The binder covers a face of a Pseudomonas lipoprotein made of β-strands and their flanking loops. Hydrophobic side chains lie beside lysines and arginines on this surface, and one strand offers its backbone for pairing. Every structure and binding effect described here is computed, and none is measured.

The target sequence is MRHPVIPPKRFVRPPSCEGQFKVSVNRQPLEVSSLLGRLTLRPELSQAPSHWIWKIIADGKVGHKRTSIGLFFDKDLEPGTYNLLGNERIKVVYNESPHWQSVIYHSAHFQAGAFTLLEADLQSQRLRGTFSFSITAVDFQVTDGTFDVHCK

The starting design, a 78-residue minibinder, is MKLDRNDPDFIYVLAEMSDAVYLAVKRKYPDKDVSIRAVRFDGERITVTLELDGRELEASANNLRDLVLEVMRVLDAN

Computed backbone of the complex, before any changes:
């Protein structure tokens, strides 16, 4: 049985980005306290070639629950509206941390989801778009997602 | 390996580990219809919830390499 290659991880503090990230989870807003964004090289896994992706991570709270949302998409994704279900070029991750435990759900788990890219400009490092999704197993409806961020 | 929920990059690291598990599974078992439903971290152990043919299965370990091995053991048993 072949083990996958564990990519080497060097912890480097990612550059912060400025801008707005707004979303509602079951009609409650995510109160963002930290917004990170950058163009990053996704490491090569086994025989898959590495490729560049945009990474946006918003961390904050929904009510009393520490909640994070990550948006990860190919550098060359064209502006447009995409279905999140079965999408290999766009990954959305929802994380909550109840009771000293972190749980993530990613777009392969979603029952519905859409992602609209309005702008991804390499020169200005500006990313703009919208998103929404649902995770029926935990009764999450994530609505009115918007981002307008300048990465570093 | 140690994950920290307060690390700004935490969910990216955990998501990359999830993708690494998934790619290893698809390379080893290309004909199995497997997906990863959720990933949990309790401060020490990483637990993946898998879906295979409408059934939920679990695998846990404290590092990526052992997690992949445990996932493969669970899939070989099913």
């Amino acid at each position: 049985m072949r083990h996958p290659v564990i990519p080497p991880k060097r912890f480097v503090r990612p550059p912060s980005c400025e801008g707005q990230f707004k979303v509602s989870v079951n009609r409650q807003p995510l109160e963002v306290s930290s917004l990170l964004g950058r163009l990053t090289l996704r490491p090569e896994l086994s025989q898959a070639p590495s490729h560049w992706i945009w990474k946006i991570i918003a961390d904050g709270k929904v009510g009393h629950k520490r909640t994070s949302i990550g948006l990860f998409f190919d550098k060359d994704l064209e502006p447009g509206t995409y279905n999140l279900l079965g999408n290999e070029r766009i990954k959305v991750v929802y994380n909550e941390s109840p009771h000293w435990q972190s749980v993530i759900y990613h777009s392969a788990h979603f029952q519905a989801g859409a992602f609209t890219l309005l702008e991804a400009d390499l020169q200005s490092q500006r990313l703009r778009g919208t998103f929404s999704f649902s995770i029926t197993a935990v009764d999450f409806q994530v609505t009115d997602g918007t981002f307008d961020v300048h990465c570093k | 390996m140690k994950l920290d929920r307060n690390d700004p990059d935490f969910i990216y690291v955990l998501a990359e580990m999830s993708d690494a598990v998934y790619l290893a599974v698809k390379r080893k078992y290309p004909d199995k219809d497997v997906s990863i439903r959720a990933v949990r971290f309790d401060g020490e152990r990483i637990t993946v919830t898998l879906e295979l043919d409408g059934r939920e299965l679990e695998a846990s370990a404290n590092n990526l390499r052992d997690l992949v091995l445990e996932v493969m053991r669970v899939l070989d048993a099913n």

In the starting model, the binder's first helix lies across the sheet. Its I11 rests against target I57, S68 and N95, its Y12 against target I53, K55 and F72, and its L14 against target I104. Salt bridges join binder D9 to target K55, binder E16 to target R42, and binder D19 to target R42 and K91. Alongside, V39 and F41 of the binder's first strand form backbone hydrogen bonds with target I104 and S102. Each mutant is made from the best design so far and compared with it.

The D19N mutant underperforms in silico. Asparagine keeps roughly the size of this helix residue but removes its charge. The salt bridges to target R42 and K91 give way to packing against K91 and a hydrogen bond to target H106, and the binder shifts. A neutral amide seems a poor substitute for a carboxylate beside these basic residues, and D19 stays.

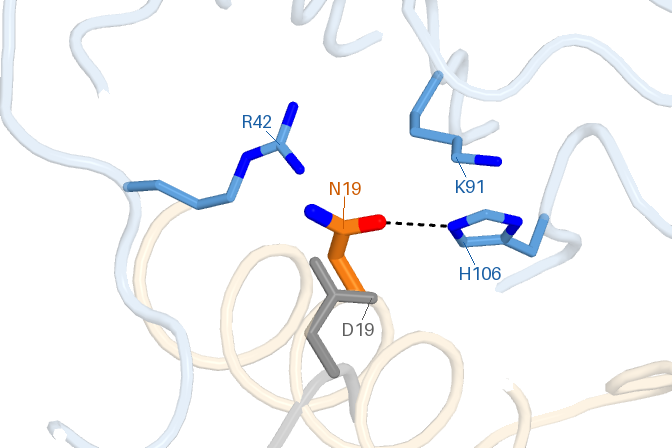
Binder D19N with target R42, K91 and H106; in close-ups the old side chain is gray, the new one orange and target residues blue. Each close-up shows one of several predicted models, with close polar atoms joined by dashes; only those that persist from model to model count as bonds in the text.

A15R/L69V comes out behind in the prediction. Binder A15, on the first helix, lightly contacts target V93 and I104, while L69, on the second, has no stable partner on the target. The mutant cannot be placed reliably. A long, positive side chain may fit badly so near target K91, but the changes are not tested separately.

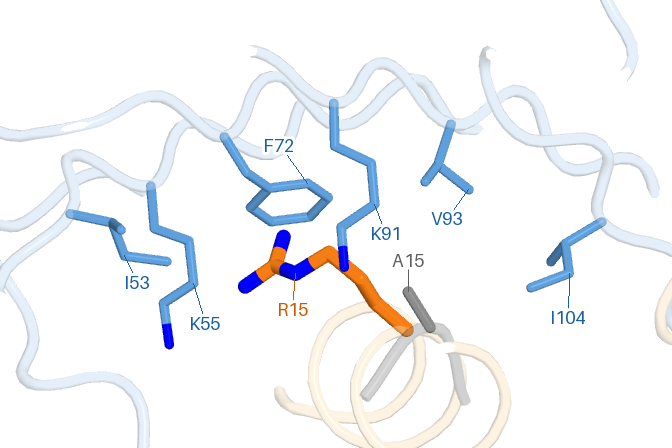
A15R, overlaid on the earlier design's pose, with target I53, K55, F72, K91, V93 and I104.

R40Q/F41V, in the binder's first strand, is expected to hurt. Originally R40 lies against target V103 and F41 pairs its backbone with target S102. The mutant adopts a different pose in which neither position holds a contact. Valine can make the same backbone bonds, so the original side chains may help set the strand in place.

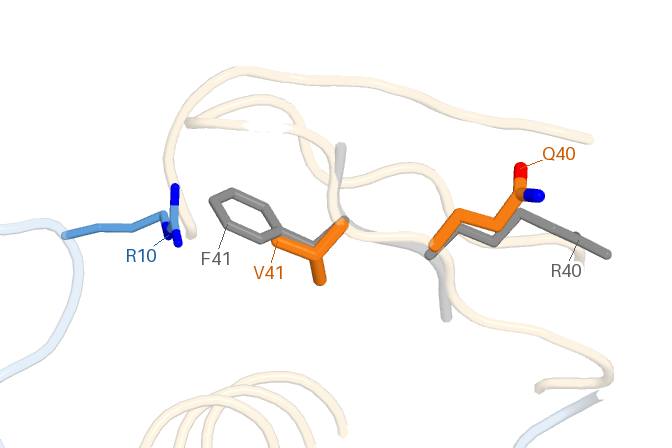
R40Q/F41V near target R10, with the old binder superimposed on the new pose.

With Y29L/D42V, the design underperforms in silico. Binder Y29 sits in a loop with no lasting target contact, and D42, in the first strand, only grazes target W100 and Q101. No dependable pose emerges for the mutant, and such sparse original contacts do not explain why.

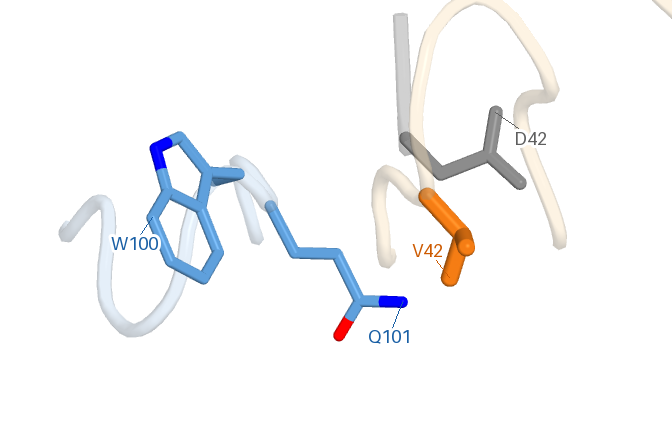
D42V, overlaid on the earlier design's pose, with target W100 and Q101.

M72F comes out about level in the prediction. Neither methionine nor phenylalanine at this position in the binder's second helix engages the target consistently. Binder M1 gains a contact with target L45 without evident benefit, and the starting sequence remains the best design so far.

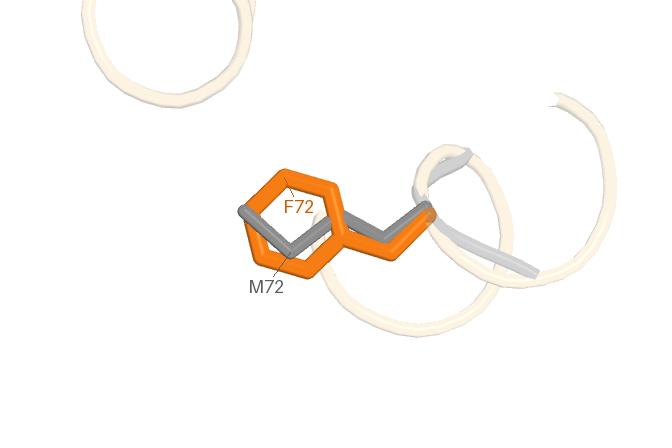
M72F, with the old binder superimposed on the new pose and no target residue near enough to draw.

The Y22R mutant outperforms the starting design in silico. Tyrosine at this first-helix position has no regular contact with the target, whereas arginine forms a salt bridge with target E88 and lies against target H109. Binder D9 also gains a salt bridge with target R38. These gains apparently outweigh the like charges brought together, binder R22 near target K91 and binder D19 near target E88. The change is carried forward.

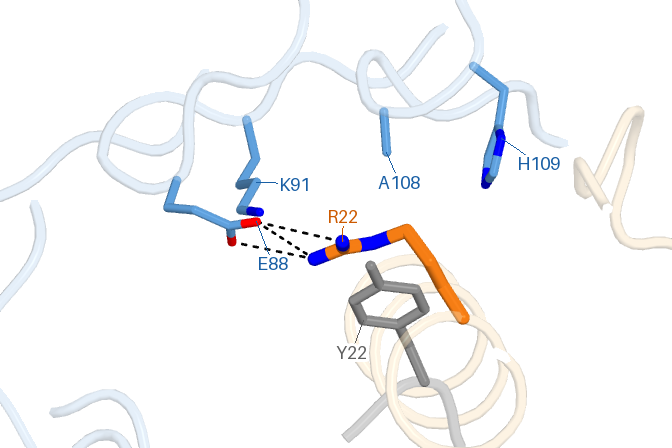
Y22R with target E88, K91, A108 and H109.

R37A/D42K falls far behind in the prediction. In the binder's first strand, R37 rests on target A137 and D42 now rests on target Q101. Alanine merely brushes target H109, and lysine finds no stable partner. Binder R5 also loses its hydrogen bond to the backbone of target W100, although binder I11 gains contact with target V93. Weaker support along the strand is a plausible cause, and neither change is kept.

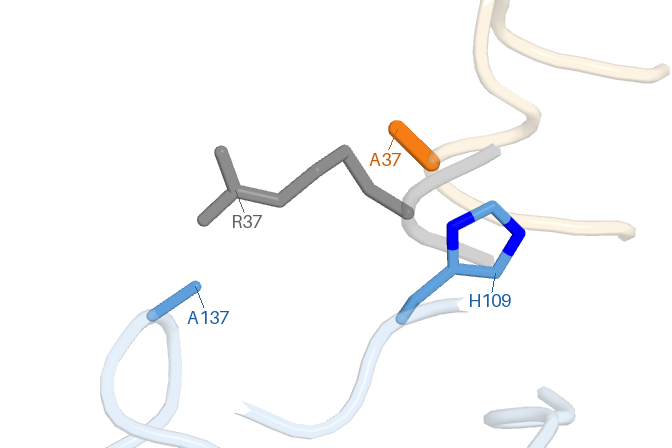
R37A with target H109 and A137.

A15S/S18E, in the first helix, is expected to help greatly. Where binder A15 lay against target V93, serine contacts target K91 and hydrogen-bonds to it. Binder S18 only skimmed target I104 and H106, while the longer glutamate settles against H106. Nearby, binder E16 gains a salt bridge with target K91, binder D19 a hydrogen bond to target H106, and binder I11 contact with target I104. The salt bridge from binder R22 to target E88 disappears, along with the like-charge pairings that accompanied it. The benefit probably reflects a better polar network around target K91 and H106, though neither change can be credited alone. This mutant becomes the best design so far.

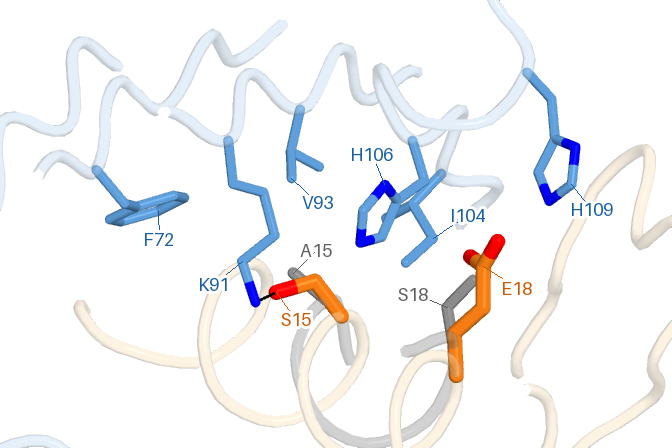
A15S/S18E with target F72, K91, V93, I104, H106 and H109.

F10H/D42M comes out ahead in the prediction. On the helix, histidine preserves phenylalanine's packing against target S102 and adds a hydrogen bond to it, which a phenyl ring cannot offer. On the strand, methionine lies against target Q101, which aspartate only grazes in the preceding design. Either could contribute, and together they seem to offset binder R5 approaching the positive target R66 and binder I11 leaving target S68. Both changes are retained.

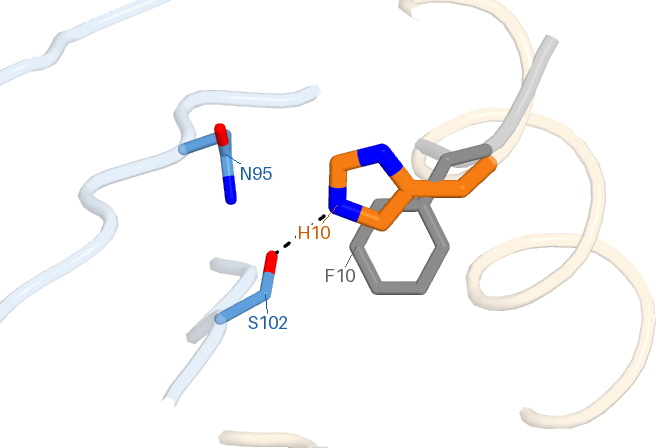
F10H with target N95 and S102.

M42N is expected to make little difference. Asparagine rests against target Q101 just as methionine does, and binder R5 no longer sits close to target R66. This strand position therefore does not appear to require a hydrophobic side chain. The best design so far keeps M42.

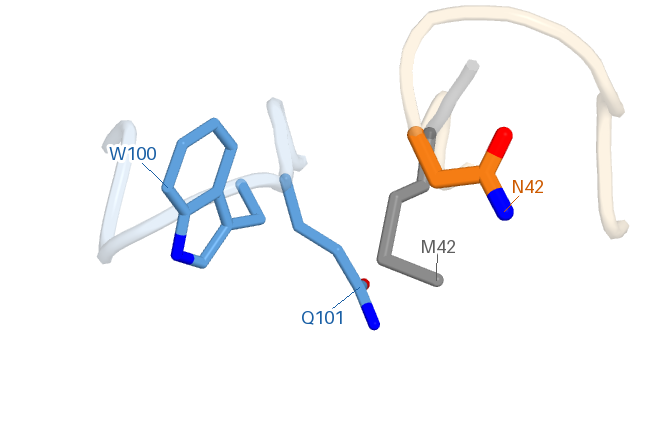
M42N with target W100 and Q101.

The I11W/D19N mutant underperforms badly in silico. Beforehand, binder I11 nestles among target I57, V93, N95 and I104, and binder D19 bonds with target R42, K91 and H106. Afterward the binder has no reliable placement. Tryptophan may be too bulky for the isoleucine's site, but D19N was unfavorable alone in the starting design, so the blame cannot be divided.

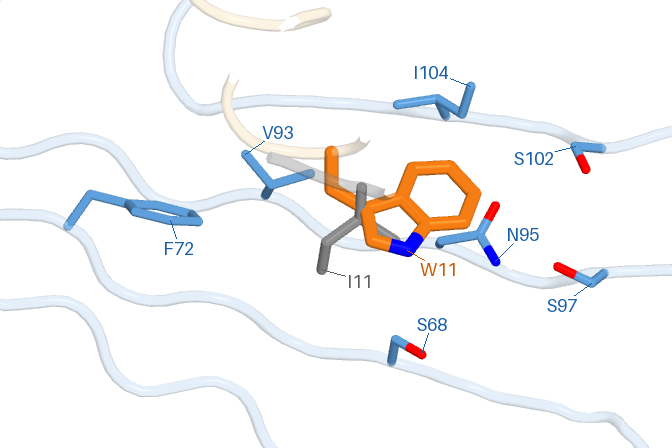
I11W with target S68, F72, V93, N95, S97, S102 and I104.

D7F/R37T is expected to hurt severely. Binder D7, in a loop, lies against target F11, and binder R37, in the strand, against target H109. The mutant's pose is too uncertain to assign new contacts. Threonine may lack arginine's reach, which would fit the earlier mutant containing R37A, but each came with another change.

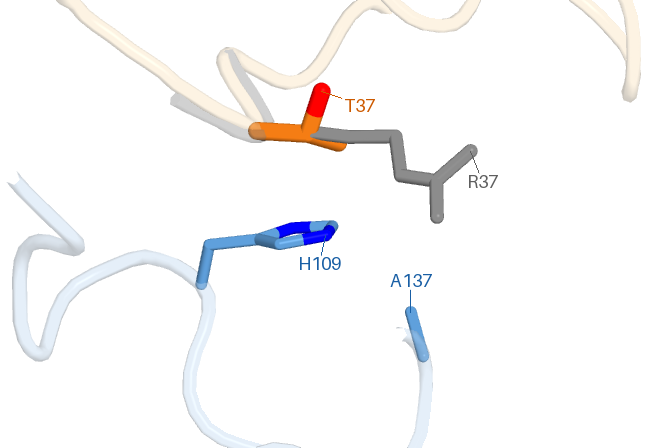
R37T, overlaid on the earlier design's pose, with target H109 and A137.

In the prediction, D9N/I11T comes out far behind. The salt bridge from binder D9 to target K55 becomes a hydrogen bond. Threonine at binder position 11 keeps contact with target V93 and hydrogen-bonds to target S68 and N95, but gives up target I57 and I104. Binder H10 loses its packing against target S102 and bonds to target N95, while binder R27 bonds to target Q47. The added hydrogen bonds apparently cannot replace the helix's lost charge pairing and hydrophobic contact.

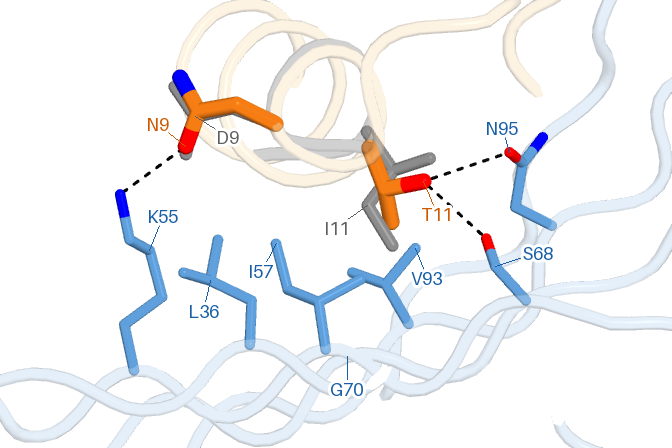
D9N/I11T with target L36, K55, I57, S68, G70, V93 and N95.

R22S/R40A underperforms in silico. On the helix, R22 by now only skims target H106 and A108, and serine makes no lasting contact. On the strand, R40 hydrogen-bonds to target Q101 and lies along Q101 and V103, which alanine scarcely reaches. Binder E18 and I36 gain hydrogen bonds to target H109, but binder D19, L23 and R37 lose packing against target H106, L45 and H109, respectively. Shortening R40 looks the likelier cause, although it is not isolated.

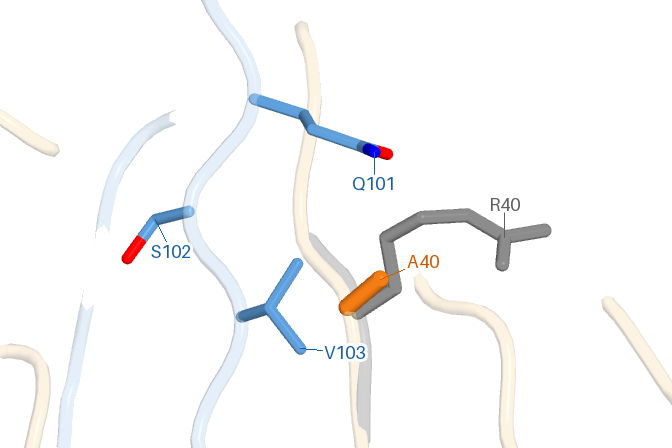
R40A with target Q101, S102 and V103.

Y12S/D19N puts the design far behind in the prediction. Binder Y12 spreads its ring over target I53, K55 and F72, whereas serine hardly meets that surface. Asparagine at binder position 19 forfeits the bonds to target R42, K91 and H106, and binder S15 and E16 lose their bonds to K91 too. New contacts from binder E16 to target P43 and binder E18 to target H109 do not compensate, and binder R22 approaches the like-charged K91. The helix seems to lose an aromatic anchor and much of its polar network at once.

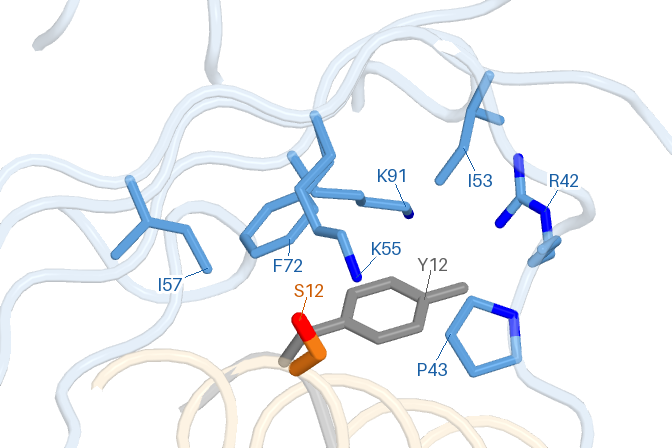
Y12S with target R42, P43, I53, K55, I57, F72 and K91.

I11Q/R27M is expected to hurt greatly. Both residues belong to the first helix, where I11 occupies the largely hydrophobic site around target I57, V93 and I104, and R27 hydrogen-bonds to target S46. The mutant yields no trustworthy pose. Burying a polar glutamine there is probably costly, though the loss of the arginine may contribute.

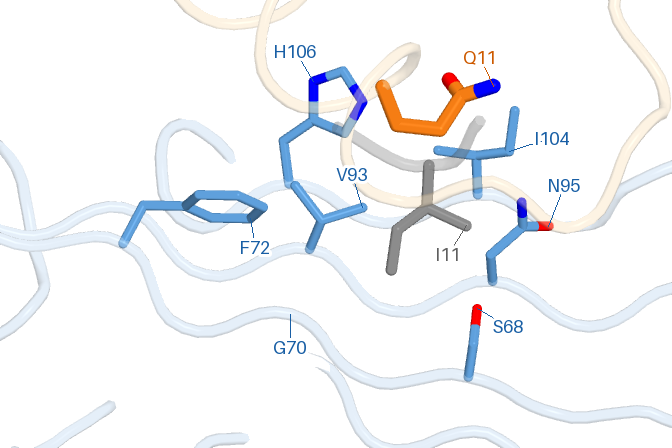
I11Q with target S68, G70, F72, V93, N95, I104 and H106.

The I11Q/I36H mutant underperforms by a wide margin in silico, and its placement is again uncertain. Binder I36, in the first strand, has only a glancing contact with target H109. A large loss with different accompanying changes points toward the shared I11Q, although histidine could also disturb the binder's own fold.

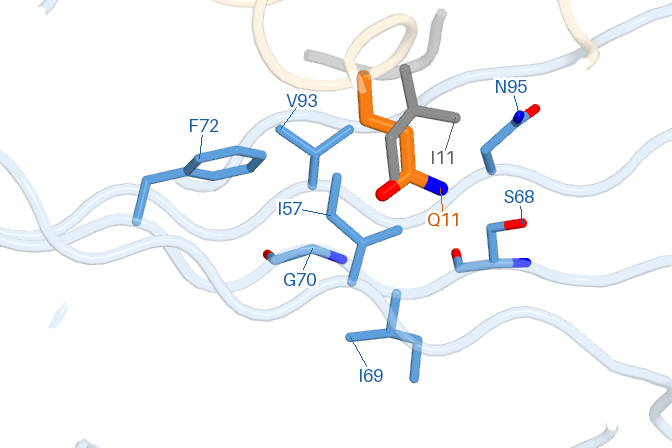
I11Q with target I57, S68, I69, G70, F72, V93 and N95.

The best design overall carries F10H/A15S/S18E/Y22R/D42M. It comes out far ahead of the starting design in the prediction, and its interface is modelled with confidence.

Its sequence is MKLDRNDPDHIYVLSEMEDAVRLAVKRKYPDKDVSIRAVRFMGERITVTLELDGRELEASANNLRDLVLEVMRVLDAN

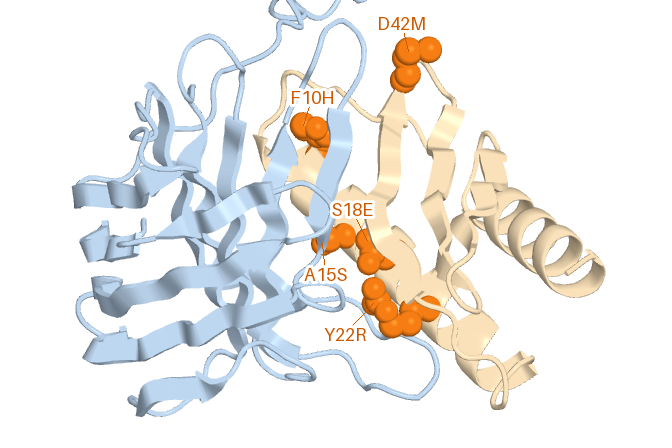
The whole final complex, with the target pale blue, the binder pale orange and side chains that differ from the start as orange spheres.

Against this target, the predictions favor a helix with a hydrophobic center: a compact, branched side chain such as I11 against target I57, V93 and I104, and an aromatic one such as Y12 over target I53, K55 and F72. Around it they favor acidic binder residues, D9, E16 and D19, facing target K55, R42 and K91, with the most direct evidence for D19. A small hydrogen-bonding residue at binder position 15, paired with glutamate at 18, suits target K91 and H106, and histidine at 10 fits target S102. Arginine at 22 is favored when introduced, although its salt bridge does not persist.

The favored designs also pair binder V39 and F41 with the backbone of target I104 and S102, flanked by long side chains at binder positions 37 and 40, while position 42 accepts methionine or asparagine. Mostly on the evidence of combined changes, the predictions argue against a polar or oversized residue at binder position 11, a small one at 12, arginine at 15, shortening the strand's arginines, and neutralizing the acids that face the target's basic residues.